A lysine in the target's N-terminal loop sat where the two antibody chains met, with a glutamate from each reaching toward it. The target was a putative P27 family phage terminase small subunit from Bacillales, and the binder was an antibody Fv. All structures and effects here were computed predictions, and none was checked by experiment.

Target: MAHEYKPKNIRKKAAKDVFYTLANELEKVNKLNDKTYLIINNFALLEQIKLDLIDDIRARGVVELFKNGSQEMMRDNKSVDKVMNTIERQRRLLAELRLTPASEREIVGMVATVEESDEFEKY

Starting Fv: VH: QVQLVQSGAEVKKPGASVKVSCKGSGYTFTDYNIHWVRQAPGQRLEWIGEIDPLMRVTYYNQKFKGRVTLTVDISASTAYMELSSLRSEDTAVYYCARDSDTGSFNNGIGVWGQGTLVTVSS VL: DVVMTQSPLSLPVTPGEPASISCRSSQSVLFNGAYTLLNWYLQKPGQSPQLLIYGASNRASGVPDRFSGSGSGTDFTLKISRVEAEDVGVYYCMQDRFIPETFGQGTKVEIK

The predicted pose of the binder on its target:
């Protein structure tokens, strides 16, 4: 790339794949610039955080046993709420990318494909 | 302790190639980009390029594109810079360096190797 | 390429005195109105460069608070409030807003 549009503070392959996918789609419609770059980098960072939270949910389940002395109770795994918050923040970032109608359909379709495909990490 | 250890000094003739290695330790190798920077005697630092070891995406200074190749061997936690068609003006100390871990967008290059002197003389 | 211009190129100092180094970029290194992509490095004699300041004003880990950076846009300053003998070496500013990333000429700080 001739410009410094590269992932920052993103380490997971799946999150980097989301970044490059969004960057490539924005470039195809001539919408990759400093503003949209920051949006897609933040989106990819949230994807990384979401993946970590999902890993915690896989390890501990959506409810967890909480012990307080001799008493036991079931409570929500707090990572579930954090995943929901992350998804909502990602939706807000997508809305900012949709301010330009010409690119809206392709960007939304590409993001949905990335979120639905485990095979995206193979890039 | 984060460390980058480079291969030893090289003496080459004009027209040859050189391949400098840079072994990272003390961190997850694929988490950070590796930069290559050189310094000719008495001259300023000059950025050559960088590589994302995980994605194998490269960024080159156009001055060197066509003569420089950046690669990695992830299983060995090692980055390589190969510079071909050497000229006397390529005589320099070559550094590898890793991105800082600041958590900020503004992070700079934080960890540097010890440098590798490459001398090109006829 | 973005040209980084340092002043002075040579700076002899007495230990305990302050020092100030200027750096000017040929283009603004402010990214997206929020991030200043300007760094300062020290290369001590016989050593590799080490990061002192990132983002124009943030000290890297382990850097003493006698080092401070300031500036925005195209004009930047590195200050050493009280120079110590271990501070000798060549100081470089560097921009990482644009490819290629570029360094200043260096400012050699030495004990007079």
């Amino acid at each position: 790339m001739a410009h410094e549009y590269k992932p920052k503070n993103i380490r997971k392959k799946a999150a980097k794949d989301v970044f490059y996918t969004l960057a490539n789609e924005l470039e195809k419609v001539n919408k990759l610039n400093d503003k949209t770059y920051l949006i897609i980098n933040n989106f990819a960072l949230l994807e990384q955080i979401k993946l970590d939270l999902i890993d915690d949910i896989r390890a501990r389940g959506v409810v967890e046993l909480f012990k307080n002395g001799s008493q036991e109770m079931m409570r929500d795994n707090k990572s579930v709420d954090k995943v929901m918050n992350t998804i909502e923040r990602q939706r807000r970032l997508l809305a900012e990318l949709r301010l330009t109608p010409a690119s809206e359909r392709e960007i939304v379709g590409m993001v949905a494909t990335v979120e639905e495909s485990d095979e995206f990490e193979k890039y | 302790q984060v460390q980058l250890v480079q291969s030893g000094a090289e003496v080459k003739k004009p027209g040859a190639s050189v391949k400098v290695s840079c072994k990272g330790s003390g961190y997850t190798f694929t988490d950070y980009n590796i930069h290559w920077v050189r310094q000719a005697p008495g001259q300023r630092l000059e950025w050559i390029g960088e590589i994302d070891p995980l994605m194998r995406v490269t960024y080159y200074n156009q001055k060197f594109k066509g003569r420089v190749t950046l690669t990695v061997d992830i299983s060995a936690s090692t980055a390589y810079m190969e510079l071909s068609s050497l000229r006397s003006e390529d005589t320099a100390v070559y550094y590898c360096a890793r991105d800082s871990d600041t958590g900020s967008f503004n992070n700079g290059i934080g960890v540097w190797g010890q440098g590798t002197l490459v001398t090109v003389s006829s | 390429d973005v040209v980084m211009t340092q002043s002075p190129l040579s700076l002899p100092v007495t230990p305990g005195e302050p020092a100030s180094i200027s750096c000017r970029s040929s283009q603004s290194v402010l990214f997206n109105g929020a991030y200043t992509l300007l760094n300062w490095y020290l290369q001590k004699p016989g050593q590799s460069p080490q990061l002192l300041i990132y983002g124009a004003s943030n000290r890297a880990s382990g850097v003493p608070d006698r080092f401070s950076g300031s500036g925005s846009g195209t004009d930047f300053t590195l200050k050493i409030s009280r120079v110590e003998a271990e501070d000798v070496g060549v100081y470089y500013c560097m921009q990482d807003r644009f490819i290629p990333e570029t360094f200043g000429q260096g400012t050699k700080v030495e004990i007079k």

That lysine was K6. Target residues carry no prefix, while H: and L: mark the binder's heavy and light chains, each numbered sequentially. The template means the best design so far.

## Design 1: H:V57M+H:G103H

H:V57 rested against Y20, and H:G103 made a backbone hydrogen bond to N9. For predicted binding, the pair was neutral, so the template stayed. Methionine kept the Y20 contact, while histidine only grazed N9 and R11. Both sites apparently had room for something larger.

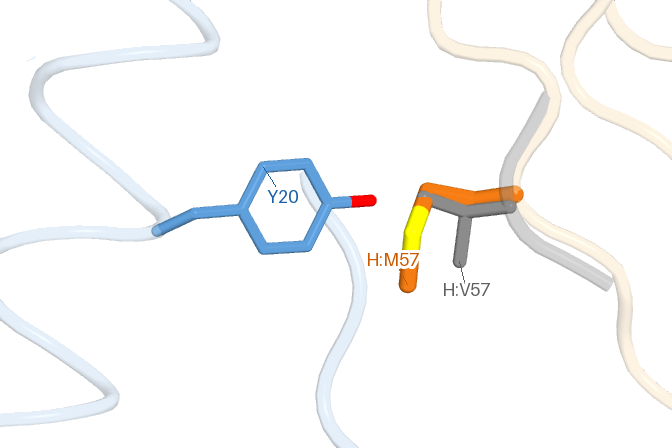
H:V57M beside Y20, with the old side chain gray, the new one orange and target residues blue. Only one of the repeated predictions is pictured each time, with dashes for its possible hydrogen bonds; the text counts only contacts that most of the models share.

## Design 2: L:D96R+L:F98V

In CDR-L3, L:D96 had no steady partner and L:F98 only brushed E4. Basically, these mutations left modelled binding as it was, and were not kept. Valine still brushed E4, arginine sat near the like-charged K6, and H:D52 lost its packing against K16, all at no evident net cost.

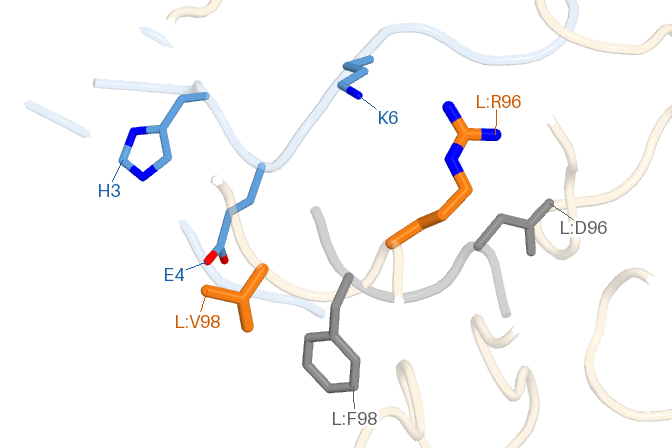
L:D96R+L:F98V with target residues H3, E4 and K6.

## Design 3: H:D52I+H:V57T

In CDR-H2, H:D52 formed a salt bridge with K16, and H:V57 touched Y20. The computed verdict was strongly destabilizing for binding. No reliable pose emerged. Removing the acid facing K16 was a plausible cause, though the more polar threonine could have contributed.

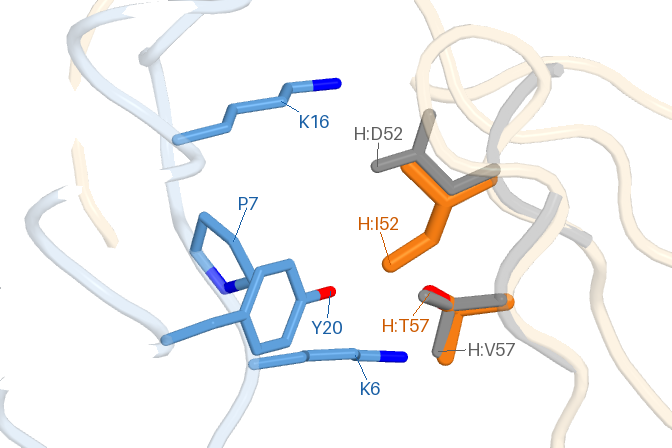
H:D52I+H:V57T laid onto the template's pose, with K6, P7, K16 and Y20.

## Design 4: H:G103E+H:N107G

In CDR-H3, H:G103 had its backbone bond to N9, while H:N107 skimmed K8 and N9. Versus the template, this design was predicted to bind about equally well, and was set aside. Glutamate retained the N9 bond, probably because it needed no particular side chain. Glycine still skimmed K8, and H:D31 gained a backbone hydrogen bond to R11.

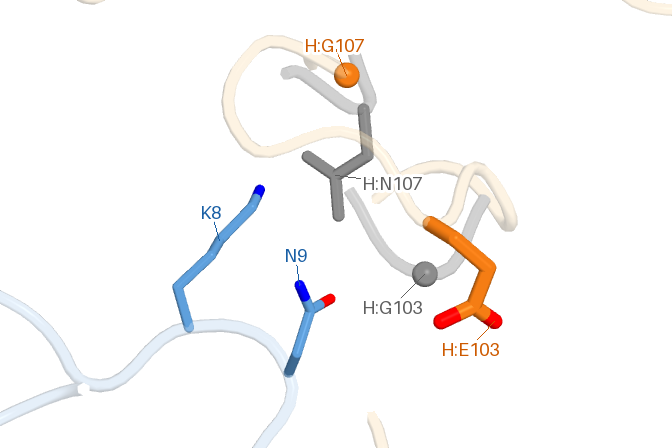
H:G103E+H:N107G with K8 and N9.

## Design 5: H:Y59D+L:D96R

H:Y59 lay against K6 and hydrogen-bonded to Y20, whereas L:D96 had no lasting contact. As for this pair, it hurt predicted binding. The pose was too uncertain to explain why, although an arginine near K6 might have offset any attraction from the new aspartate.

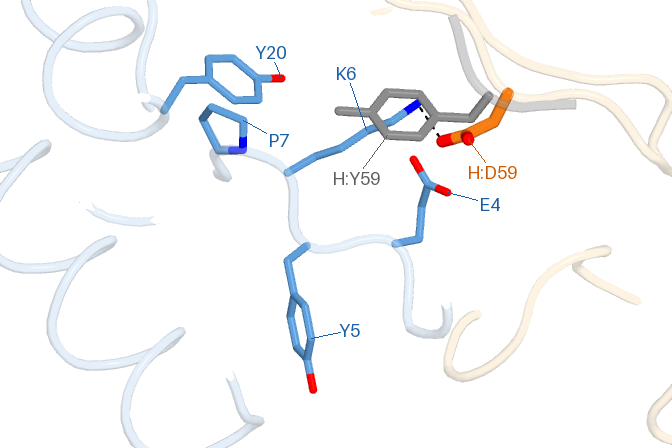
H:Y59D with E4, Y5, K6, P7 and Y20.

## Design 6: H:Y59D+L:A34E

The tyrosine touching K6 and Y20 was replaced again, now alongside L:A34, which had no steady contact. For modelled binding, the combination was beneficial, and it became the template.

H:D59 formed a salt bridge with K6, and L:E34 just reached L38. H:N107 gained a hydrogen bond to K8, but the L:E101 bridge to K6 disappeared, as did packing of H:D52 against K16 and H:M55 against K13. The new charge pair may have helped, yet design 5 showed that H:Y59D did not guarantee a gain.

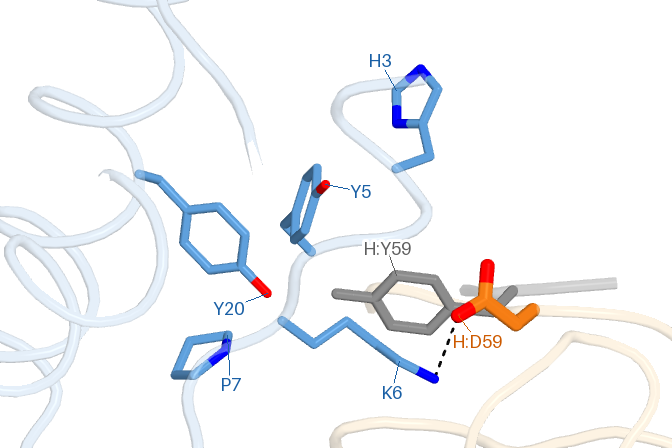
H:Y59D with target residues H3, Y5, K6, P7 and Y20.

## Design 7: H:Y32L+L:F31L

H:Y32 had touched R11 at the start but had no stable partner in this template. L:F31 covered D34, Y37 and L38. What these mutations did was boost predicted binding, and both were carried forward.

H:L32 made no steady contact, while L:L31 kept D34 and Y37. Neighbouring L:N32 gained a backbone hydrogen bond to D34, H:M55 regained K13, and H:N107 lost its bond to K8. The smaller leucine perhaps let CDR-L1 settle against the helix, but neither mutation was tested alone.

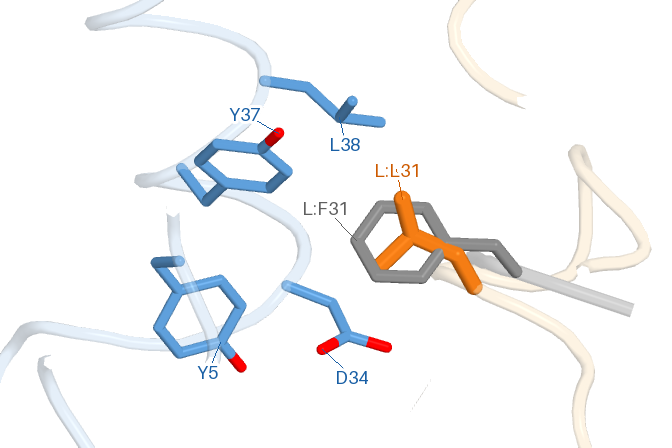
L:F31L with Y5, D34, Y37 and L38.

## Design 8: H:E50Y+H:M55H

H:E50 held K6 in a salt bridge, and H:M55 stretched across K13, K16 and Y20. The modelled verdict was a large loss of binding.

The pose shifted. Tyrosine barely reached P7, and histidine kept K16 and Y20 and hydrogen-bonded to D17 but lost K13. L:N32 also let go of D34. Giving up both a charge partner and a flexible hydrophobic side chain probably outweighed the new bond.

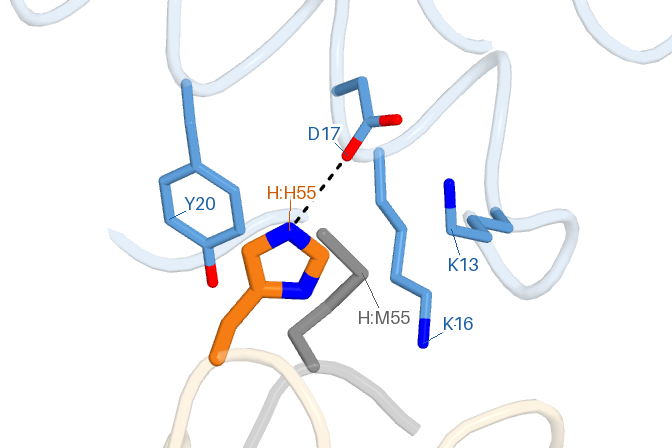
H:M55H with K13, K16, D17 and Y20.

## Design 9: H:D31S+H:L32G

In CDR-H1, H:D31 made a salt bridge with R11, while H:L32 had no regular partner. Versus the template, this design was expected to bind far worse.

Serine still touched R11 and made a backbone hydrogen bond to it, but offered no charge. The backbone bonds from H:G103 to N9 and L:N32 to D34 vanished, though H:N107 bonded to N9. The missing salt bridge, a loop loosened by glycine, or both could have been responsible.

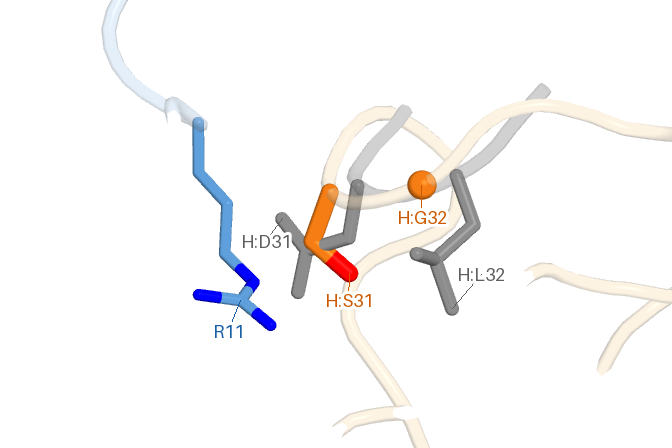
H:D31S+H:L32G with R11.

## Design 10: H:L32Y+L:N32K

H:L32 lacked a steady contact, whereas L:N32 lay against D34, K35 and L38, with a backbone bond to D34. Taken together, these mutations badly hurt computed binding.

The restored tyrosine leaned on R11. Lysine kept the asparagine's neighbours but lost its hydrogen bond. That loss, plus a positive charge beside K35, made lysine the likelier culprit, without clearing the tyrosine.

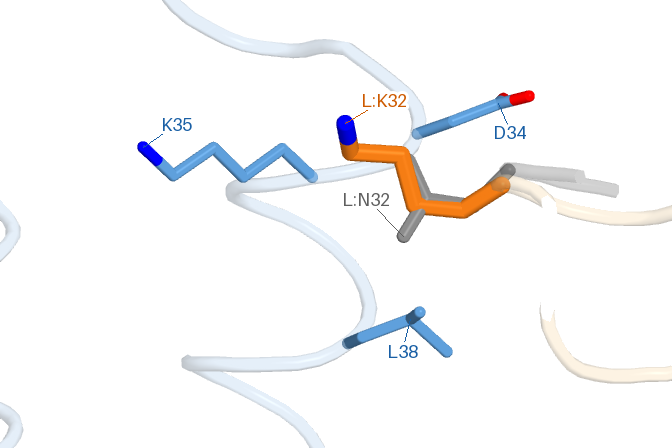
L:N32K with D34, K35 and L38.

## Design 11: H:D101Y+L:I99N

H:D101 formed a salt bridge with R11, and L:I99 sat against E4. For predicted binding, replacing them was neutral, and the template stood. Tyrosine settled against N9, while asparagine hardly reached E4. This bridge seemed replaceable, possibly because H:D31 also paired with R11.

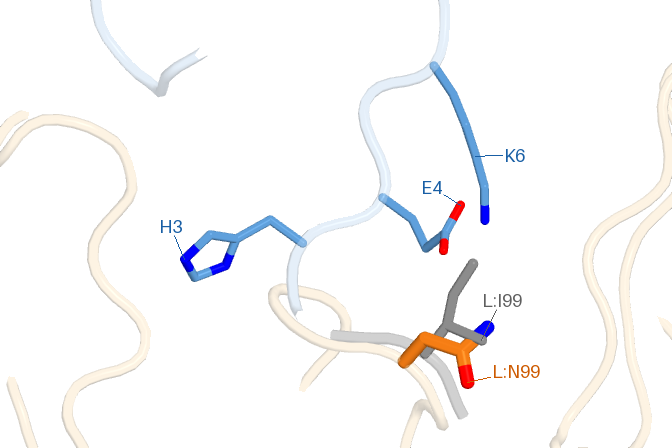
L:I99N with target residues H3, E4 and K6.

## Design 12: H:L54F+H:F105Y

H:L54 touched K13, and H:F105 nestled among K8, Y37, L38 and N41. Basically, this pair sharply reduced modelled binding. There was no dependable pose to inspect. A hydroxyl may have fitted poorly in the phenylalanine's niche, or the new ring may have crowded K13.

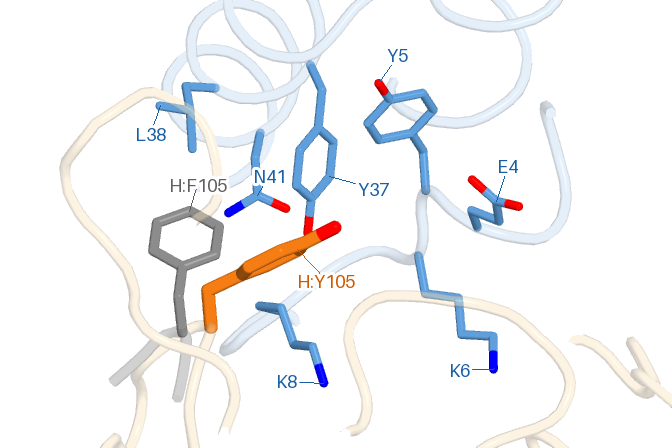
H:F105Y laid onto the template's pose, with target residues including K8, Y37, L38 and N41.

## Design 13: H:D59Y+H:G103H

H:D59 was salt-bridged to K6, and H:G103 had its backbone bond to N9. The computed verdict was stabilizing for binding, and this became the template.

The returning tyrosine only brushed Y5, K6, P7 and Y20, and histidine preserved the N9 bond. H:D52 gained packing against K16 and a hydrogen bond to Y20, although H:E50 now sat near the like-charged E4. The benefit may have come from a better seated CDR-H2. Context seemed to matter, since H:G103H had been part of a neutral pair, and removing this tyrosine part of a beneficial one.

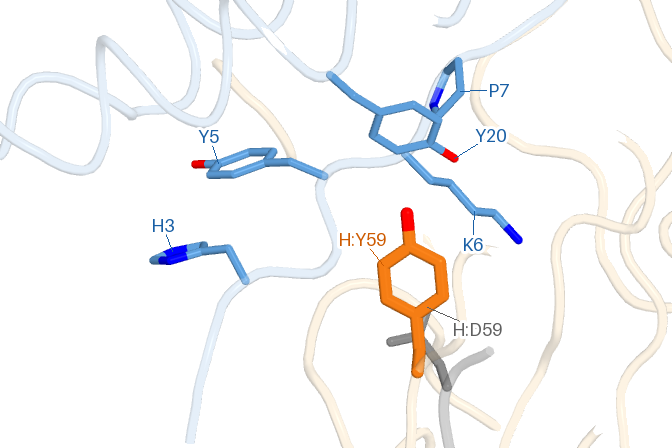
H:D59Y with target residues H3, Y5, K6, P7 and Y20.

## Design 14: H:M55L+L:L30N

H:M55 spanned K13, K16, D17 and Y20, while L:L30 grazed D34. Versus the template, this design was predicted to bind worse.

Leucine lost D17, and asparagine found no steady partner. H:D52 lost its bond to Y20 and H:D99 a salt bridge to K6, despite gains elsewhere, including a bond from H:Y59 to Y20. Branched leucine perhaps followed the helix less well than methionine, though its effect was not isolated.

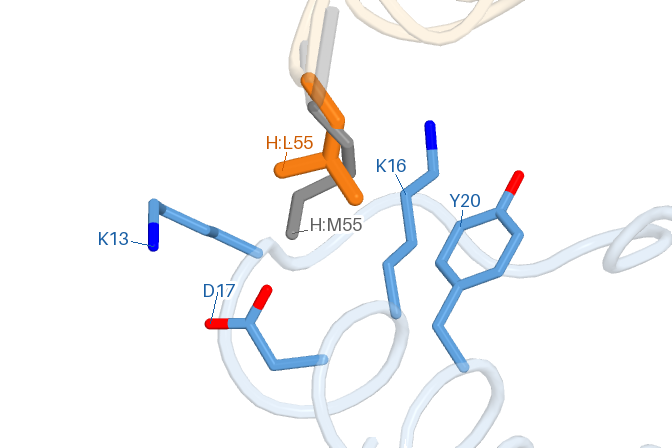
H:M55L with K13, K16, D17 and Y20.

## Design 15: H:E50H+L:R97F

H:E50 paired with K6. L:R97 formed a salt bridge with D34 and hydrogen bonds with the target's H3 and the E4 backbone. As for these replacements, they severely hurt predicted binding. The Fv took a different pose, with histidine faintly touching K78 and D81 and phenylalanine against R60. Losing both charges probably unmoored it from the original site.

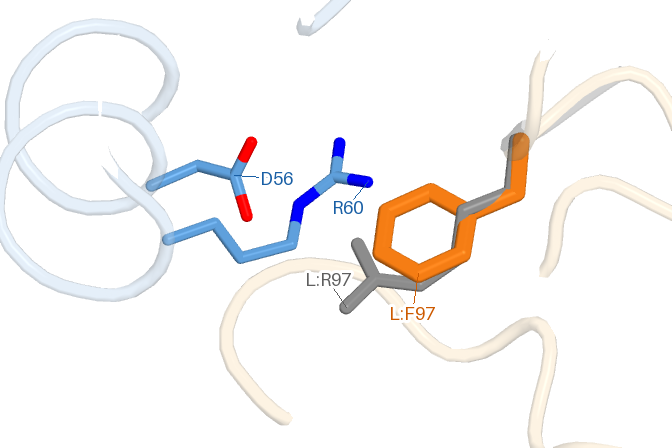
L:R97F with D56 and R60, the template laid onto the new pose.

## What the predictions favored

Design 13 was the best overall, with a confidently modelled interface and far better predicted binding than the start. Its net mutations were H:Y32L+H:G103H+L:F31L+L:A34E.

Final Fv: VH: QVQLVQSGAEVKKPGASVKVSCKGSGYTFTDLNIHWVRQAPGQRLEWIGEIDPLMRVTYYNQKFKGRVTLTVDISASTAYMELSSLRSEDTAVYYCARDSDTHSFNNGIGVWGQGTLVTVSS VL: DVVMTQSPLSLPVTPGEPASISCRSSQSVLLNGEYTLLNWYLQKPGQSPQLLIYGASNRASGVPDRFSGSGSGTDFTLKISRVEAEDVGVYYCMQDRFIPETFGQGTKVEIK

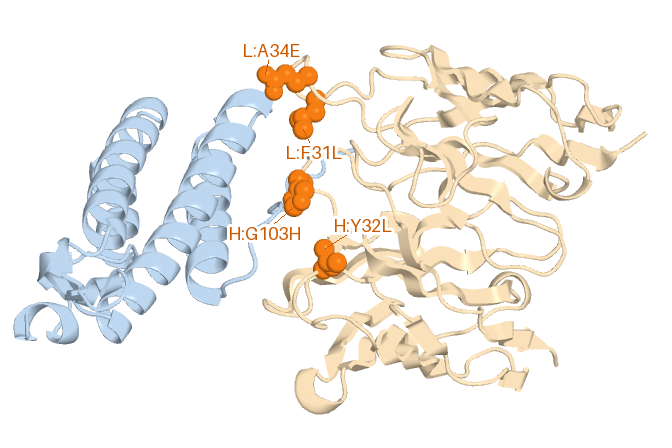
The final complex, with the target pale blue, the binder pale orange and side chains differing from the start as orange spheres.

Because mutations came in pairs, preferences at single positions remained inferences. The predictions favored acids facing the target's basic residues: H:E50 at K6, H:D52 at K16 and H:D31 at R11. They also favored flexible, hydrophobic H:M55 along the K13 to Y20 helix, leucine at H:54, and phenylalanine at H:105 against Y37 and L38. Around D34, the preferred set was compact L:L31, neutral hydrogen-bonding L:N32 and positive L:R97.

H:101, H:103, H:107, L:98 and L:99 tolerated change. The things to avoid, on these predictions, were removing the anchoring charges, placing a lysine beside K35, and adding bulk or polarity where H:L54, H:M55 and H:F105 already fitted.